How does a binder grip a surface where oily side chains lie beside acidic ones? This largely helical site on a PqqD family protein from Knoellia sinensis poses that problem: covering leucine and methionine sheds water favorably, while covering a carboxylate is costly unless it finds a polar partner.

Target sequence: MMFRVPDSVAYDVIEADSDHGIGSQAGAAETVYLLSLPDGVPLVLSGMGAILWLLAAEGVTDVASAVASATGESVGSIEPLIRDYLESLVADGLLEHRPV

Starting nanobody (VHH): QVQLQESGGGLVQAGGSLRLSCAASGRTFGTFYMGWFRQAPGKEREFVAAVNLRRGSTYNADSVKGRFTISRDNAKNTVSLQMNSLKPEDTAVYYCAAGDGFLKNYFDDAYWGQGTQVTVSS

Predicted structure:
Amino acid sequence: MMFRVPDSVAYDVIEADSDHGIGSQAGAAETVYLLSLPDGVPLVLSGMGAILWLLAAEGVTDVASAVASATGESVGSIEPLIRDYLESLVADGLLEHRPV
Amino acid sequence: QVQLQESGGGLVQAGGSLRLSCAASGRTFGTFYMGWFRQAPGKEREFVAAVNLRRGSTYNADSVKGRFTISRDNAKNTVSLQMNSLKPEDTAVYYCAAGDGFLKNYFDDAYWGQGTQVTVSS
């Protein structure tokens, strides 16, 4: 299932690797600030939540497979968790399903 | 900030039941899941159960499936863990956690309570 960012959603991505200052493998993390205009609830995502939103926002066709490859987890074990989370973002208007 | 306070721990005989509660206070913005982890002496903290605060879906670790039930009480802004058919191996400190997601056995970017002791005697 593919997603996209609704036209009414403003966002900013802040990299949190300044504490490591060098290409440290353990240090790179991103924080995503989201706001659905004009009356949406402000939201801050970090860690895996930020990663999942970013993959979906980029139009990655299979977010669960991408995460499984990156983490070594089986797709089957994580897909329901990832889908449940992304659908919560759709329910909040921070993502939408991509038209066919 | 979210503050979490656990309650309901104690001593119970094997085969008994216990209900834990976790009260959330403060700003819950960006919180999509609440749940429970536990840590026995000398072991790693392990996932027990979680609930999606938007969708109501629930998840249980295999070791507690069929025995533990997580639920949300909207009226009291609490999450509860009903623990039935308790076994000595369920003895641990139980921690409430809240965050924007979990994957495998971890709440990413979680707020944690201070923990409540559960002791199951044979």

Numbering runs sequentially along each chain and follows no antibody scheme. All structures and binding effects here are computed, not measured. Each mutant is compared with the template, the best design so far, which is initially the starting nanobody.

## Mutant 1

Q: What does D to P at position 108, in the binder's CDR3, do?

A: It is predicted to be harmless, and the template stays. D108 rests against target G47 and M48 and hydrogen bonds to the M48 backbone. Proline keeps only the M48 packing, which suggests that the bond is dispensable.

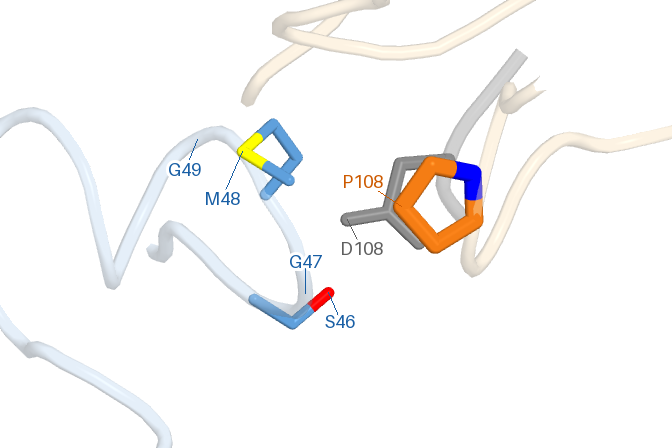
D to P at position 108, with the old side chain gray, the new one orange, and target residues including G47 and M48 blue. Here and below, any dashes link polar atoms that lie close in one sampled model; the discussion ignores those that don't recur across predictions.

## Mutant 2

Q: How does D to W at position 100, in CDR3, fare?

A: Computed binding goes down sharply. D100 lies against target L45 and hydrogen bonds to the S46 backbone. The mutant cannot be placed reliably on the target, perhaps because tryptophan is too bulky for this spot.

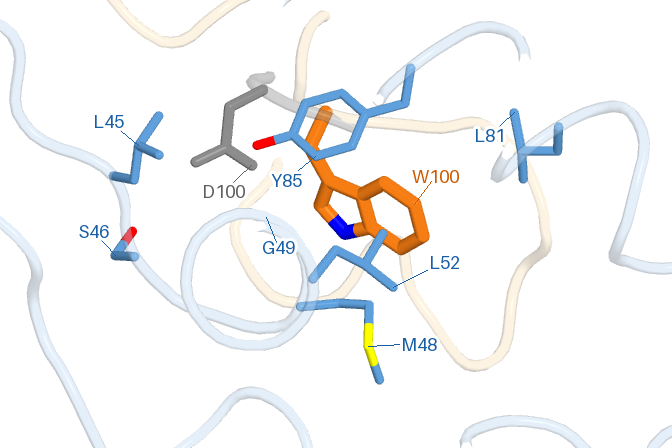
D to W at position 100, with target L45, S46 and Y85.

## Mutant 3

Q: What follows from F to K at position 32, in CDR1, with R to L at position 55, in CDR2?

A: A large predicted loss. Binder F32 sits among target L43, Y85, S88 and L89, while binder R55 forms a salt bridge with target D84. No dependable structure emerges. Either the charge in an oily patch or the missing bridge could be responsible.

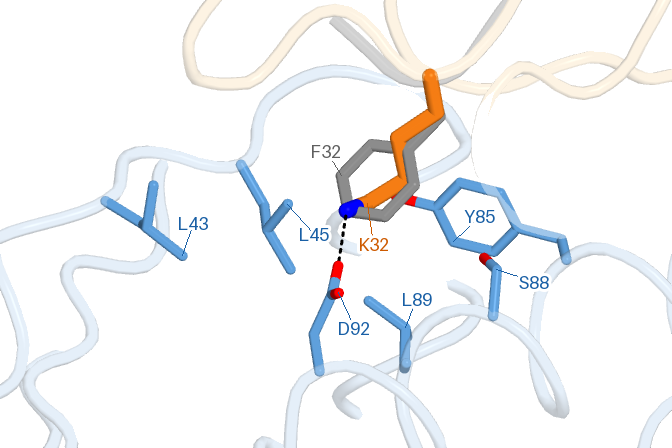
F to K at position 32, with target L43, Y85 and L89.

## Mutant 4

Q: What if F to K at position 32 comes with K to Y at position 104, in CDR3?

A: This pair is expected to reduce affinity greatly. It removes both the F32 ring and the binder's salt bridge to target E73, and its placement is uncertain. The recurring K32 is a suspect, though it is not tested alone.

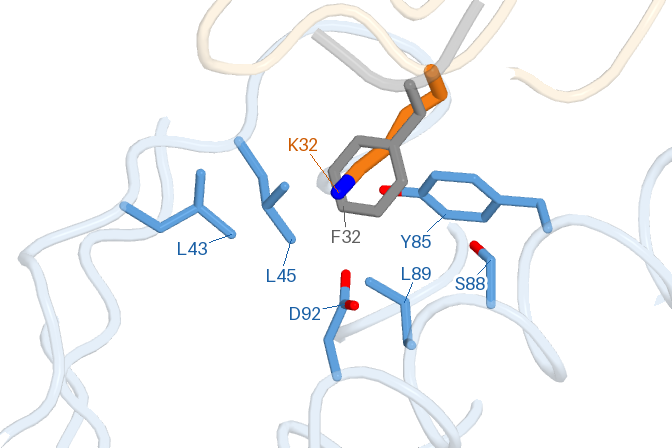
F to K at position 32, beside target Y85, S88 and L89.

## Mutant 5

Q: What does R to K at position 55 do by itself?

A: It is predicted to be very harmful. Besides bridging to target D84, R55 lies along E87 and S88. Lysine keeps the charge but yields no trustworthy binding arrangement, so arginine's reach and broad hydrogen-bonding tip probably matter.

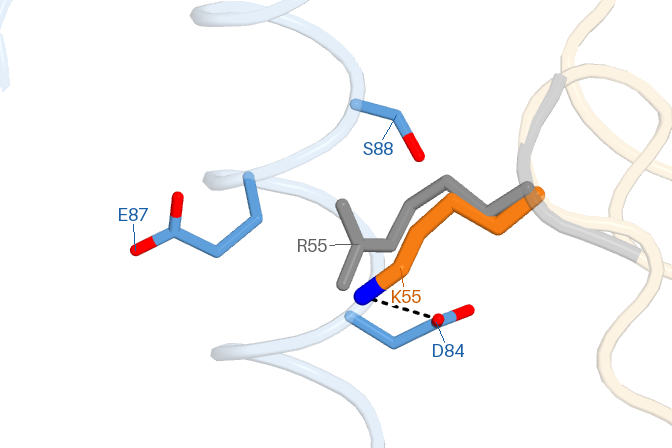
R to K at position 55, with target D84, E87 and S88.

## Mutant 6

Q: How about F to Y at position 32 with D to S at position 108?

A: Computed binding holds level, and neither mutation is kept. Y32 retains the ring contacts and adds a hydrogen bond to target D92. Binder S108 loses the bond to the target's M48 backbone and only grazes that region. The two effects may cancel.

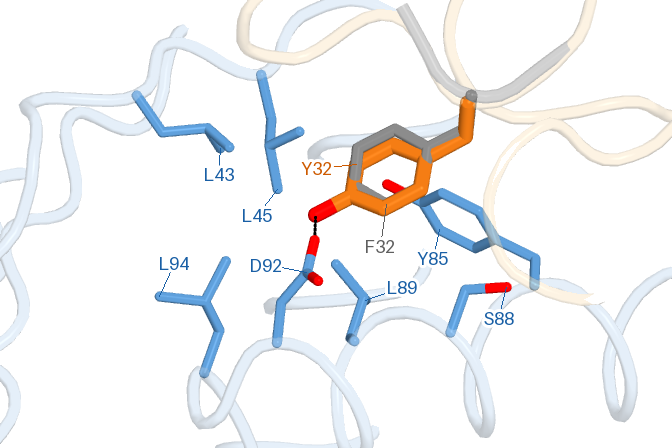
F to Y at position 32, with target Y85, L89 and D92.

## Mutant 7

Q: What happens with R to K at position 55 plus D to S at position 109, in CDR3?

A: The predicted loss is large. K55 still bridges to target D84 but gives up arginine's packing, and S109 drops a hydrogen bond to target S46. Since K55 alone does comparable damage, the serine's share is unclear.

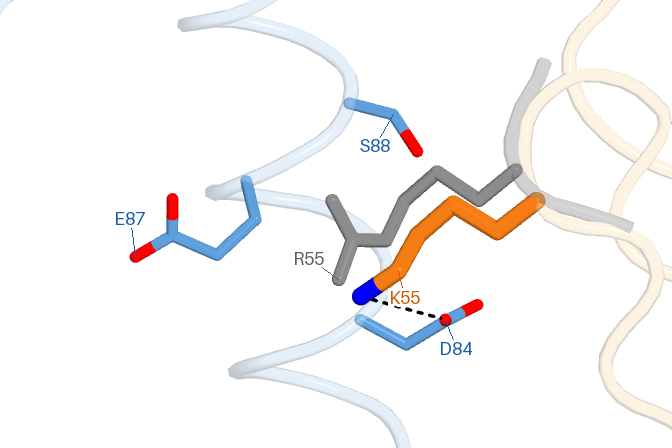
R to K at position 55, near target D84 and E87.

## Mutant 8

Q: What does F to Y at position 32 do alone?

A: It brings a predicted gain, and Y32 enters the template. The ring still meets target L43, Y85, S88 and L89, while its hydroxyl bonds to D92, suiting an oily patch with an acidic rim. Binder D100 also gains a bond to the target's G49 backbone. In mutant 6, S108 apparently offsets this benefit.

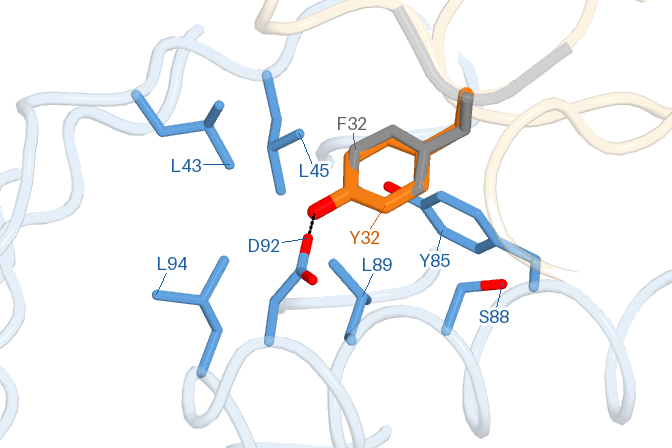
F to Y at position 32, among target L43, Y85, L89 and D92.

## Mutant 9

Q: What comes of Y to M at position 59, in CDR2, with F to M at position 102, in CDR3?

A: Computed binding goes down. M59 still touches target L81 but lacks tyrosine's hydrogen bond to D84, and M102 only skims L81, where phenylalanine makes firm contact. Binder Y32 and D100 each lose a contact too. Either ring's removal could explain the result.

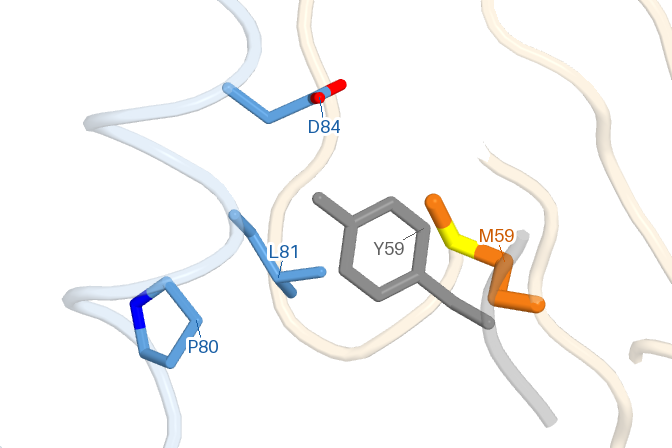
Y to M at position 59, with target P80, L81 and D84.

## Mutant 10

Q: And Y to F at position 106, in CDR3?

A: This is expected to reduce affinity. Y106 touches target M48 and T71, whereas phenylalanine reaches only M48. Contacts also slip at binder Y32, D100 and L103, so the hydroxyl may help seat the loop.

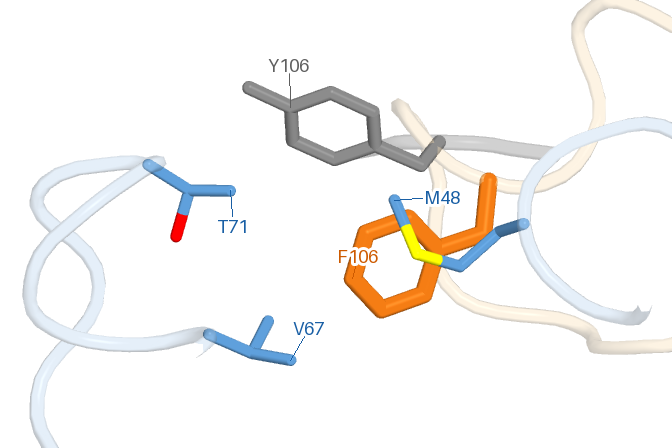
Y to F at position 106, with target M48, V67 and T71.

## Mutant 11

Q: How do G to L at position 101 and D to H at position 109, both in CDR3, fare?

A: Together they are predicted to be harmful. L101 gains packing against target L52, L81 and Y85, and H109 touches target S46 as well as G47. However, binder Y32, D100 and F102 lose contacts. The added bulk may displace neighbors, but neither mutation can be singled out.

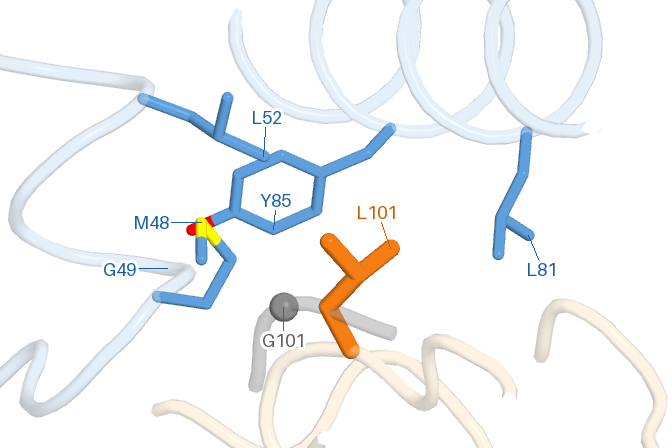
G to L at position 101, with target L52, L81 and Y85.

## Mutant 12

Q: What about Y to R at position 32 with N to D at position 52, in CDR2?

A: Computed binding goes down steeply, and the complex cannot be modelled with confidence. Arginine replaces the well-seated Y32 ring. Binder N52 hydrogen bonds to target D84 and S88, so an aspartate there could repel D84. Both mutations may contribute.

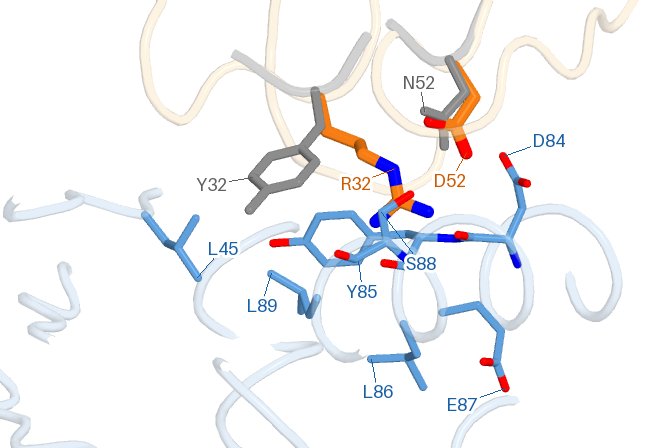
Y to R at position 32 and N to D at position 52, laid onto the template's pose beside target D84, Y85 and S88.

## Mutant 13

Q: What is the effect of R to P at position 54, in CDR2?

A: A predicted loss. R54 leans on target S88 and forms a salt bridge with D92, while proline merely brushes S88. The missing charge pair is a likely cause, and rearranged hydrogen bonds at binder Y33 suggest a wider shift.

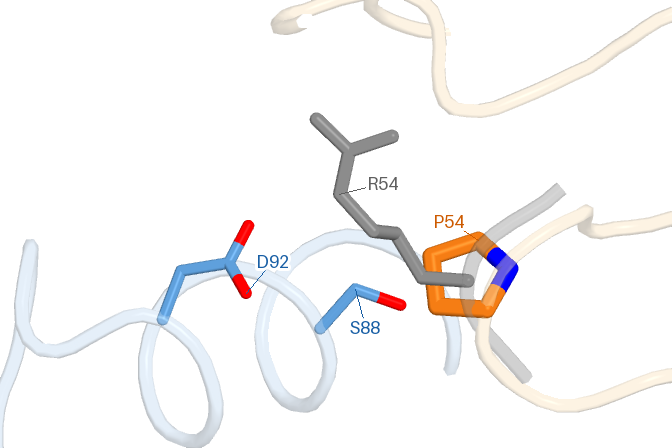
R to P at position 54, with target S88 and D92.

## Mutant 14

Q: What does G to K at position 101 do?

A: It is expected to reduce affinity severely. Lysine presses against target M48, G49 and Y85, which glycine hardly reaches, while binder Y32, Y33 and R55 lose packing. Burying a charge in these nonpolar surroundings probably costs more than is repaid by a restored bridge from binder K104 to target E73.

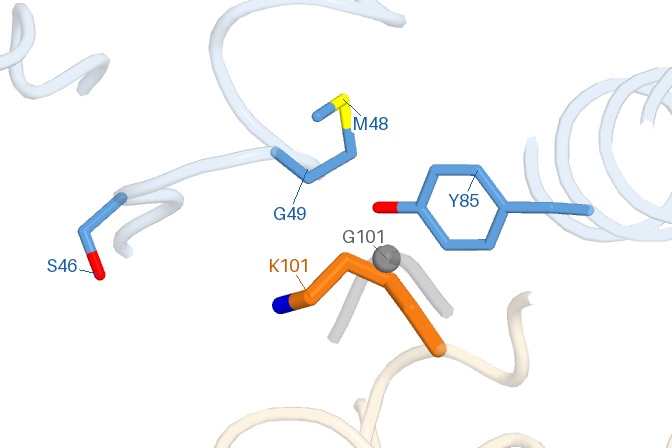
G to K at position 101, with target M48, G49 and Y85.

## Mutant 15

Q: What follows from D to N at position 100 with K to P at position 104?

A: Computed binding goes up, and both mutations join the template. N100 keeps the bond to the target's S46 backbone, loses the one to G49, and packs against G49 and Y85 as well as L45. In the outgoing template K104 only grazes target L81, and proline makes no lasting contact. A neutral amide may be easier to bury, or proline may stiffen the loop, but the pair does not separate these effects.

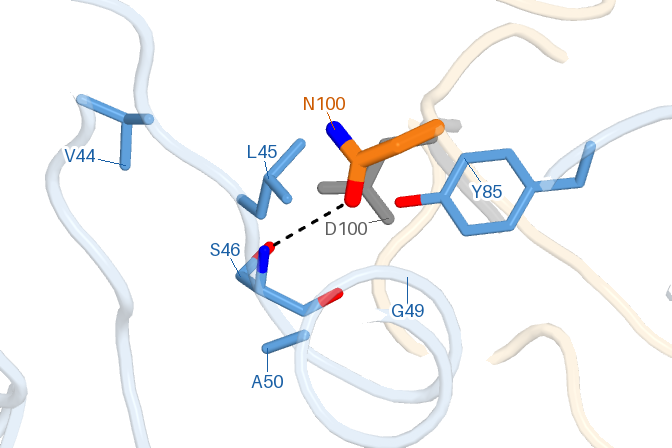
D to N at position 100, with target L45, S46, G49 and Y85.

## Mutant 16

Q: How about F to S at position 29, in CDR1, with G to I at position 101?

A: The pair is predicted to be helpful, and both are kept. S29 gives up phenylalanine's packing against target V41 and L43, while I101 nestles among target M48, L52, L81, I82 and Y85. Filling this oily hollow plausibly outweighs contacts lost at binder positions 29, 102 and 106. Neither mutation is isolated, however, and the loss with leucine in mutant 11 suggests that shape or the accompanying mutation matters.

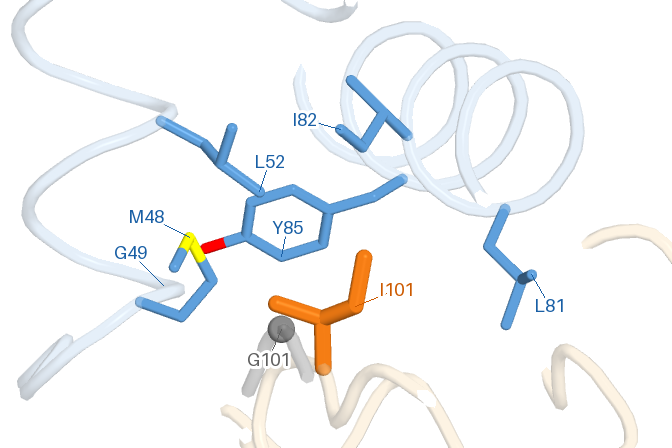
G to I at position 101, with target M48, L52, L81, I82 and Y85.

## The resulting design

Mutant 16 is the best overall, with a large predicted gain over the start and a confidently modelled interface. It carries S29, Y32, N100, I101 and P104.

Final sequence: QVQLQESGGGLVQAGGSLRLSCAASGRTSGTYYMGWFRQAPGKEREFVAAVNLRRGSTYNADSVKGRFTISRDNAKNTVSLQMNSLKPEDTAVYYCAAGNIFLPNYFDDAYWGQGTQVTVSS

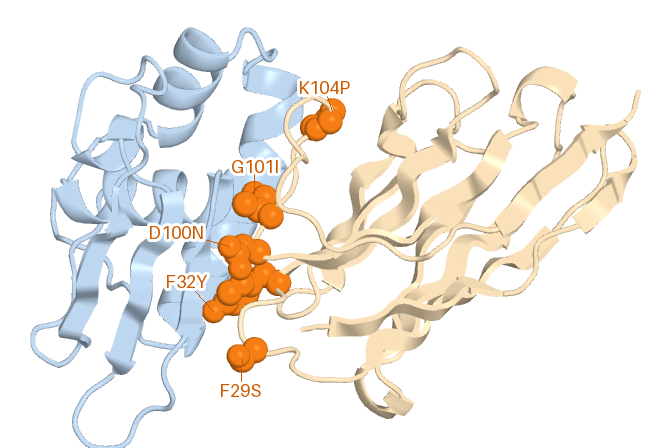
The whole final complex, with the target pale blue, the binder pale orange and side chains that differ from the start as orange spheres.

## What this target wants

Along the target's acidic helix, the predictions favor hydrogen-bond donors and positive charge. Binder Y32 covers nonpolar surface and, with R54, engages target D92. Binder N52, R55, S57 and Y59 gather around target D84, and position 55 prefers arginine to lysine.

Over the oily surface, the predictions favor a CDR3 that combines compact, polar N100, branched, nonpolar I101 and P104, although each arrives as part of a pair. Binder L103 and Y106 cover target M48, with tyrosine preferred to phenylalanine at 106. The ring at binder position 29 appears dispensable, at least alongside I101.

They disfavor tryptophan at binder position 100, lysine at 101 and proline at 54. On the weaker evidence of paired mutations, they also argue against a positive charge at 32, an acid at 52, and replacing the rings at 59 and 102 with methionine.